Target, a polyketide cyclase/dehydrase and lipid transport family protein from Chromatiaceae: MIKAQASTLIRRPPAPVFEFVADNFHRNYPRWSPEVKQFQVLSEGAIRTGWRARQVRVDVGRRTEATFRVSGYEPGRRLSFEGISRPFRVDYRFEPVHHHTRVTFTFELPRLELMWRPFERLIRATVQDSAERLVQNVKRLAEAELPAPDLRSPSGDALD
Binder, starting minibinder of 63 residues: MSRREELEEEIKEFEEIEEILKKMLKELKESGDDDDDDDNIDYIKELLKELRKQMKKLKKKLQ

Computed backbone of the complex, before any changes:
Amino acid sequence: MIKAQASTLIRRPPAPVFEFVADNFHRNYPRWSPEVKQFQVLSEGAIRTGWRARQVRVDVGRRTEATFRVSGYEPGRRLSFEGISRPFRVDYRFEPVHHHTRVTFTFELPRLELMWRPFERLIRATVQDSAERLVQNVKRLAEAELPAPDLRSPSGDALD
Amino acid sequence: MSRREELEEEIKEFEEIEEILKKMLKELKESGDDDDDDDNIDYIKELLKELRKQMKKLKKKLQ
Repeated sequence: MIKAQASTLIRRPPAPVFEFVADNFHRNYPRWSPEVKQFQVLSEGAIRTGWRARQVRVDVGRRTEATFRVSGYEPGRRLSFEGISRPFRVDYRFEPVHHHTRVTFTFELPRLELMWRPFERLIRATVQDSAERLVQNVKRLAEAELPAPDLRSPSGDALD
Repeated sequence: MSRREELEEEIKEFEEIEEILKKMLKELKESGDDDDDDDNIDYIKELLKELRKQMKKLKKKLQ
């Protein structure tokens, strides 16, 4: 199994960050994942469990096509996907840190194709680097586009 | 195993992988008459680029 996980602190409140990443996933996903070359929504309505999409990605020169669905949706906290045609899982988790948001991205691929298994260690390192770039891209986009938190509300870290 | 020994072991493993990828690439180029071979050639070339990037990072950690 290949698993990659990366986290970053986004200096924006959790609700707008979740809306940007999860509720508006259909609009924004290719913006933080430039590997996505085609993206087509297959379900009507809002993001929720069972929502489906199709994508074409190019990762390390390799073109793949996959249909996937939302496998978990917890408002303000979590969005997860699973592959339908290919066995992969993706998870975005959102945790409040004072007035900011920690976003954790997890990718799991249960099995490599037989031909590429001898190179699993290299492929794991590559996927981990991509996960780290993904969360930094999400951070940059969110911090550029979302309003800063209202620090007038009391919190443990608010100092005068 | 020490942190330095772990890094050195990892570099050796990547060096071995590099030699295997180079051999595969050479063999596919010599026999590459079908479309599947062309896609695999492109993938191996990109894996070699990534491998060299990873090895550079590891060698930097040893310094």

The site on the target combined helix residues (M115, W116, R121, L122, I123, A125, T126, D129), strand residues (D59, R62) and loop residues (V60, G61, P118, F119). It was largely greasy, with two charged spots that mattered to the binder, R121 and D129. Every structure here is a model, and every verdict on binding is a computed prediction, not a measurement.

The binder met this surface with two helices. On helix 1, E10, E13 and F14 lay against target R121, with E13 also forming a salt bridge to it; F14 reached L122 as well, and I17, I20, L21 and M24 covered F119. On helix 2, N40 touched M115, Y43 covered V60, R62 and W116, and I44 and L47 sat on W116, L47 also meeting L122. E46 and E50 touched V60; E50 also contacted T126, but lay near the like-charged D129. L51 met L122, Q54 touched A125 and hydrogen-bonded to D129, and K57 made a salt bridge with D129. This was the first working design.

The first mutant carried three swaps: E to T at position 10, E to S at position 13 and N to S at position 40. The two glutamates had been at target R121, and N40 had been against M115. The mutant is expected to be a weaker binder than the working design, which was kept. The model gave no trustworthy placement for the new side chains, so their contacts can't be described. Losing two negative charges opposite an arginine is a likely part of the cause, though the swaps were not separated.

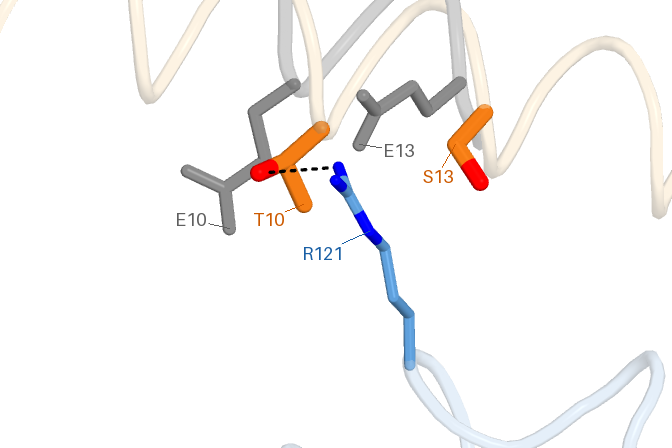
E10T and E13S near target R121, with the old side chains in gray, the new ones in orange and the target in blue. In every panel, a dashed line is a polar contact in that particular model; the text counts only contacts that most of the models share.

The next mutant combined E to D at position 10, Y to D at position 43 and L to W at position 51. E10 had touched R121, Y43 had spanned V60, R62 and W116, and L51 had rested on L122. Compared with the working design, it is predicted to bind far more weakly, and it was dropped. Its pose at the site was too uncertain to read. One plausible factor is that aspartate at 43 put a small charged group where an aromatic ring had covered valine and tryptophan.

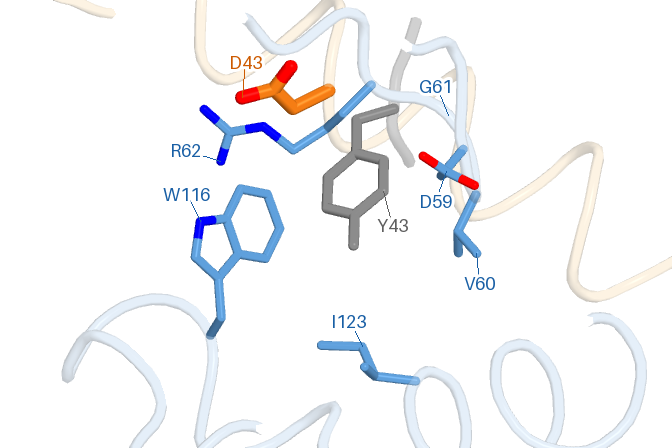
Y43D, shown with target residues D59, V60, G61, R62, W116 and I123.

Position 10 changed again, this time E to W, together with Y to E at position 43 and Q to N at position 54. In the working design these residues touched R121, the V60/R62/W116 patch, and A125 with D129, respectively. The swaps are predicted to weaken binding greatly, so the working design stood. No reliable arrangement emerged for the mutant. The triple can't be untangled, but it removed both a negative charge near R121 and the tyrosine ring from the greasy patch, and either loss could have hurt.

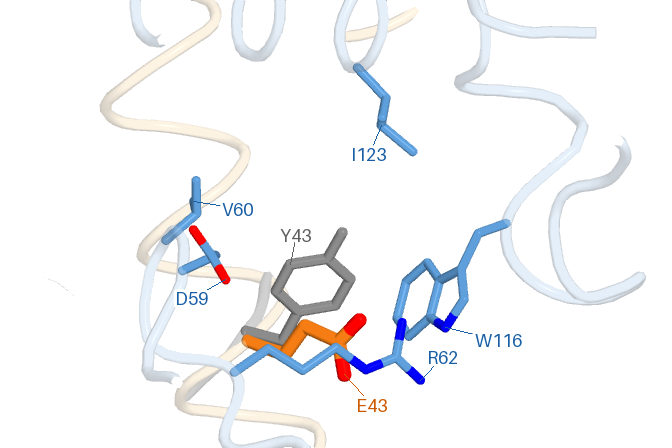
Y43E, laid onto the earlier design's pose, with target residues D59, V60, R62, W116 and I123.

A single swap followed, F to Y at position 14, in the middle of helix 1, where the phenylalanine had covered target R121 and L122. Predicted binding was about level with the working design, which was retained. Y14 still lay on L122 but no longer on R121. Elsewhere, E50 lost its contact with V60, and K53 came near the like-charged R133. The aromatic ring was preserved, which probably explains why so little changed.

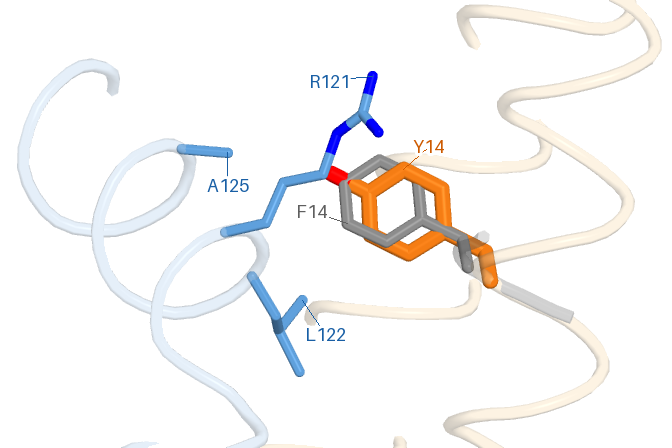
F14Y, with target residues R121, L122 and A125.

The following mutant had E to Q at position 13, F to Q at position 14 and N to M at position 40. E13 had formed the salt bridge with R121, F14 had covered R121 and L122, and N40 had touched M115. This one is expected to be a much weaker binder than the working design, and none of it was kept. The model could not place it with confidence. Glutamine is neutral, so it can't replace the charge pairing at 13, and it is a polar substitute for the ring at 14; the share owed to each swap is unknown.

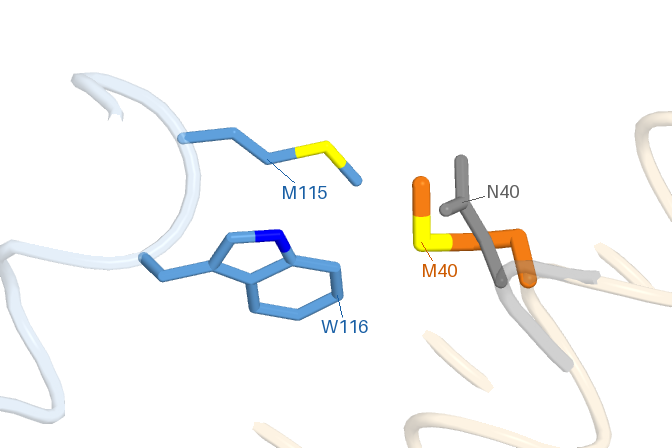
N40M, laid onto the earlier design's pose, with target residues M115 and W116.

Position 14 was then tested alone again, F to M, with the same R121 and L122 contacts at stake. The swap by itself is predicted to weaken binding severely, and the working design remained F14. The mutant had no dependable pose. Methionine is greasy but not aromatic; since tyrosine had held level here, the ring itself seems to be what this spot needs.

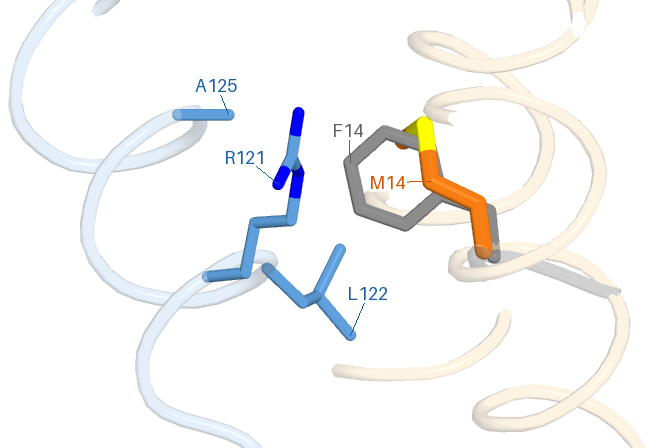
F14M, laid onto the earlier design's pose, with target residues R121, L122 and A125.

Three swaps came next: K to A at position 26, L to V at position 51 and Q to F at position 54. K26 had no steady contact with the target, L51 sat on L122, and Q54 touched A125 and hydrogen-bonded to D129. The mutant is predicted to bind more tightly than its parent and became the working design. F54 now covered L122, A125, T126 and D129, while V51 kept L122 and A26 still touched nothing steadily. I17 gained L122, and K53 gained a salt bridge with D129 while nearing R133; E50 lost V60, and K57 lost its salt bridge. The broader greasy contact of F54 is a reasonable explanation, but the three swaps were never tested apart.

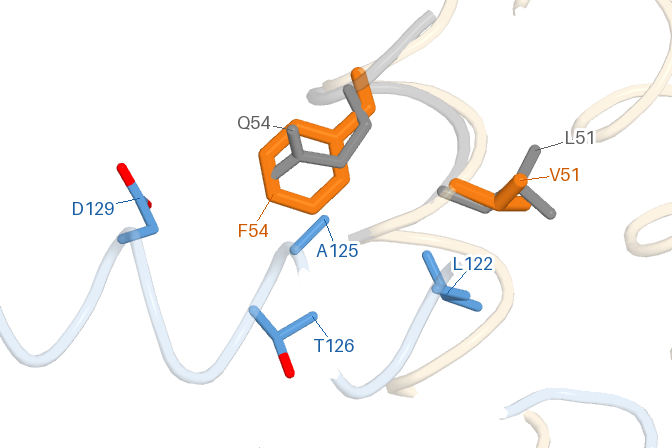
Q54F and L51V, with target residues L122, A125, T126 and D129.

On this new background, D was changed to H at position 42, beside Y43 on helix 2. The aspartate had made no steady contact. This swap alone is predicted to strengthen binding, and it was carried forward. H42 touched G61 and its side chain hydrogen-bonded to that residue's backbone. M24 also gained W116, while I17 lost F119. A polar ring reaching a previously unused part of the loop probably accounts for the gain.

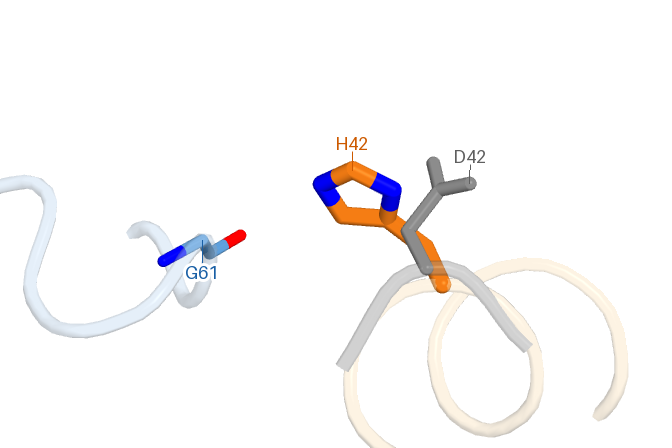
D42H, with target residue G61.

Another triple had E to W at position 10, L to E at position 21 and F to L at position 54. By now E10 was modeled in a salt bridge with R121 as well as in contact with it; L21 lay on F119, and F54 covered L122, A125, T126 and D129. The mutant is predicted to be far weaker than the working design, which was left alone. Its interface could not be resolved. A charge placed against target F119 and the loss of one at R121 are both unfavorable on simple grounds, and leucine also gave up the ring at 54.

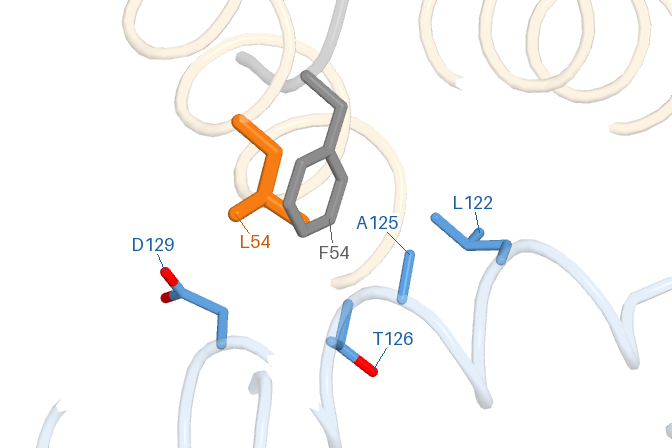
F54L, with target residues L122, A125, T126 and D129.

Then E to K at position 10 was combined with M to F at position 24 and V to Y at position 51. The old residues had, in turn, paired with R121, covered M115, W116 and F119, and rested on L122. Predicted binding fell sharply, and the working design was unchanged. There was again no believable pose to inspect. Lysine at 10 would set positive against positive at R121, a likely contributor, though the two larger aromatic residues can't be cleared of blame.

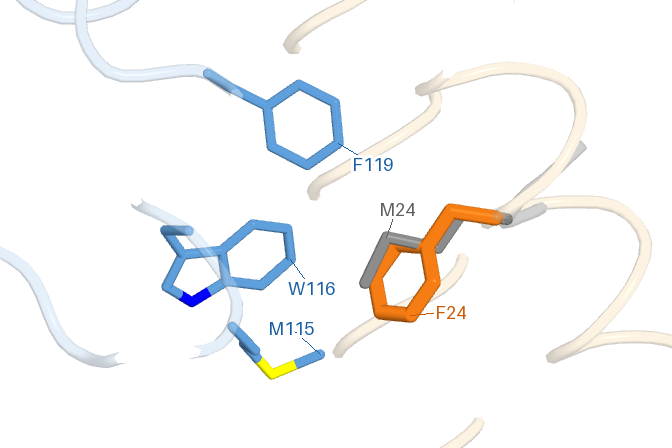
M24F, laid onto the earlier design's pose, with target residues M115, W116 and F119.

A conservative single swap, K to R at position 57, was made near the end of helix 2, where the lysine was again modeled in a salt bridge with D129. The mutant is expected to be a stronger binder, so R57 entered the working design. Its listed contact was the same salt bridge. The contacts therefore don't explain the gain, beyond the fact that arginine keeps the positive charge D129 favors.

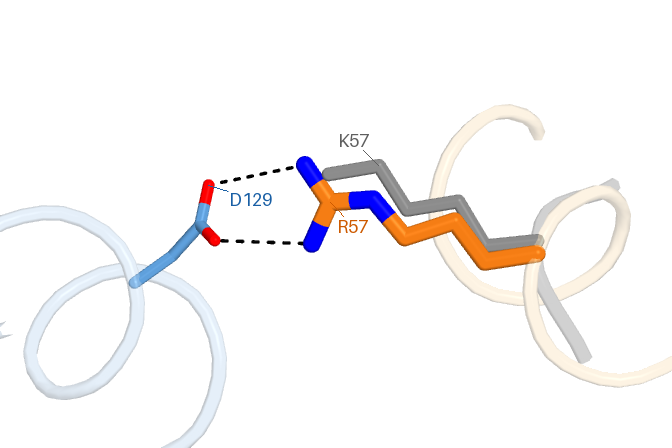
K57R, with target residue D129.

Helix 1 then took three swaps at once: E to D at position 10, I to G at position 20 and M to L at position 24. E10 held its salt bridge with R121, I20 lay on F119, and M24 covered W116 and F119. Together they are predicted to bind more tightly than the working design, and all three were adopted. D10 kept the salt bridge and also lay against R121. G20 only grazed F119, L24 kept F119 but not W116, and E50 lost V60. Since contact was lost as well as gained, the reason is unclear; retaining the negative charge at 10 at least fits.

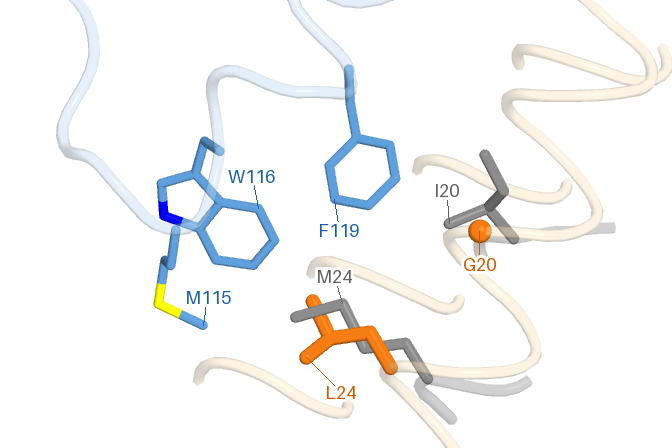
M24L and I20G, with target residues M115, W116 and F119.

The next mutant held G to R at position 20, L to V at position 47 and F to A at position 54. G20 had barely met F119, L47 had sat on W116 and L122, and F54 had covered its four-residue patch. It is predicted to bind much more weakly than the working design, and it was set aside. The new side chains had no settled positions. Shrinking two greasy residues at the center of helix 2's contact is a likely cause, but the arginine may also have contributed.

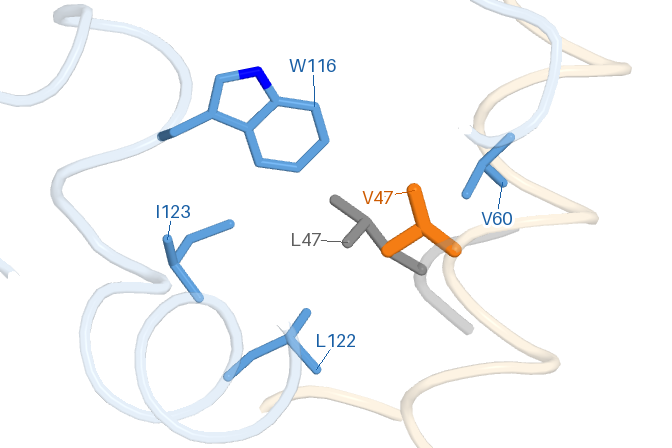
L47V, with target residues V60, W116, L122 and I123.

K to R at position 12, L to Q at position 28 and D to S at position 34 were tried together, all at positions without steady target contact. Predicted binding was essentially unchanged, and the working design was kept as it was. Q28 made only a faint contact with M115, while R12 and S34 stayed clear of the target. Little contact was altered, which fits the flat result.

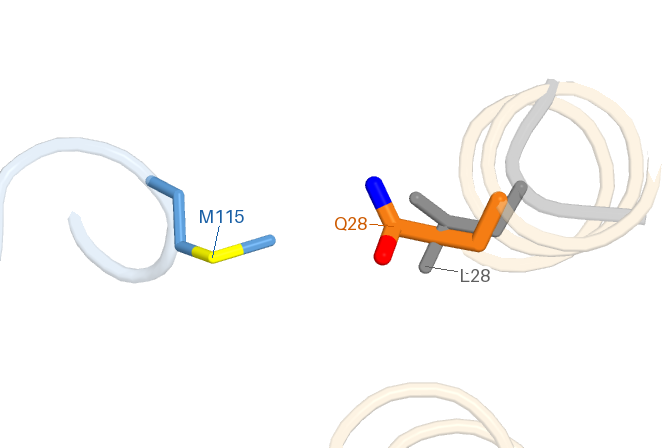
L28Q, with target residue M115.

Next were D to S at position 10, Y to H at position 43 and E to D at position 50. D10 had paired with R121, Y43 had covered V60, R62 and W116, and E50 had touched T126 close to the like-charged D129. The mutant is predicted to bind far more weakly, and it was rejected. This time the contacts were readable. S10 hydrogen-bonded to R121 but had no charge to pair with it; H43 kept all three neighbors and added a hydrogen bond to V60's backbone; D50 hydrogen-bonded to T126; and L47 gained V60. The lost salt bridge at 10 may be part of the answer, but these contacts don't explain so large a drop.

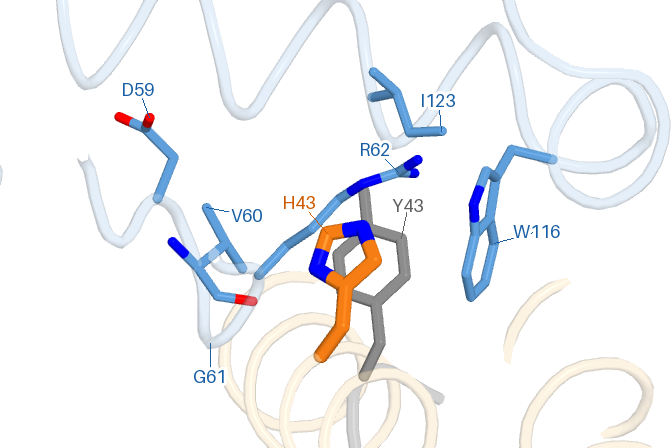
Y43H, with target residues D59, V60, G61, R62, W116 and I123.

The last mutant combined H to R at position 42, E to M at position 50 and R to Q at position 57. H42 had rested on G61, E50 had been on T126 near D129, and R57 had bridged to D129. Its predicted binding was about the same as that of the working design, which was not replaced. R42 scarcely met G61, M50 stayed on T126, and Q57 had no steady contact. Removing the like charge at 50 may have offset the lost salt bridge at 57, though the swaps were not separated.

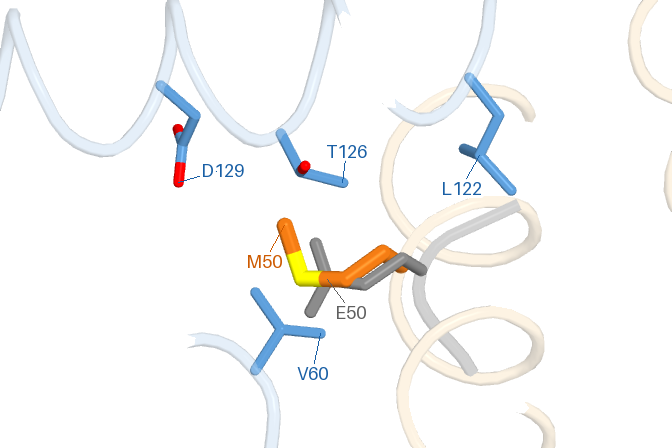
E50M, with target residues V60, L122, T126 and D129.

The best design overall was therefore the one reached with E10D, I20G and M24L, which also carried K26A, D42H, L51V, Q54F and K57R. It is predicted to bind far more tightly than the starting minibinder.

Final design: MSRREELEEDIKEFEEIEEGLKKLLAELKESGDDDDDDDNIHYIKELLKEVRKFMKRLKKKLQ

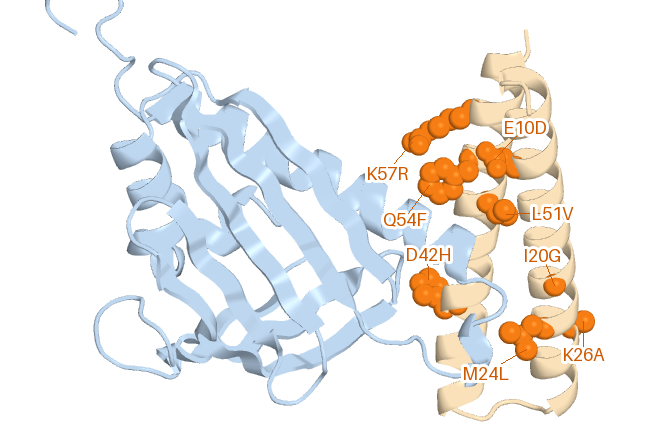
The whole final complex, with the target in pale blue, the binder in pale orange and the side chains that differ from the start as orange spheres.

The predictions favor a binder that matches this target's greasy surface and answers its two charged spots. Opposite R121, positions 10 and 13 are best kept acidic: T, W, K and S at 10, and S and Q at 13, appeared only in mutants predicted to be weaker, though always alongside other swaps. Position 14, over L122, wants an aromatic ring, the clearest lesson here, since Y alone held level and M alone failed badly.

Around F119, greasy residues at 17, 21 and 24 carry the contact. Leucine at 24 came with a gain and phenylalanine with a loss, while glycine was tolerated at 20. Position 43 is best left as tyrosine over V60, R62 and W116; D, E and H there all came in much weaker mutants. Leucine at 47 is worth keeping for W116 and L122. Near L122, a modest V at 51 is favored over bulky W or Y, and F at 54 over N, L or A, again with the caveat of grouped swaps.

Histidine at 42 helped by itself through G61. Near D129, a positive residue at 57 is favored, and R beat K directly, although the level result with Q in a triple suggests that this charge may not be essential. What to avoid is charge against the greasy patches, positive charge facing R121, and loss of the aromatic rings at 14, 43 and 54.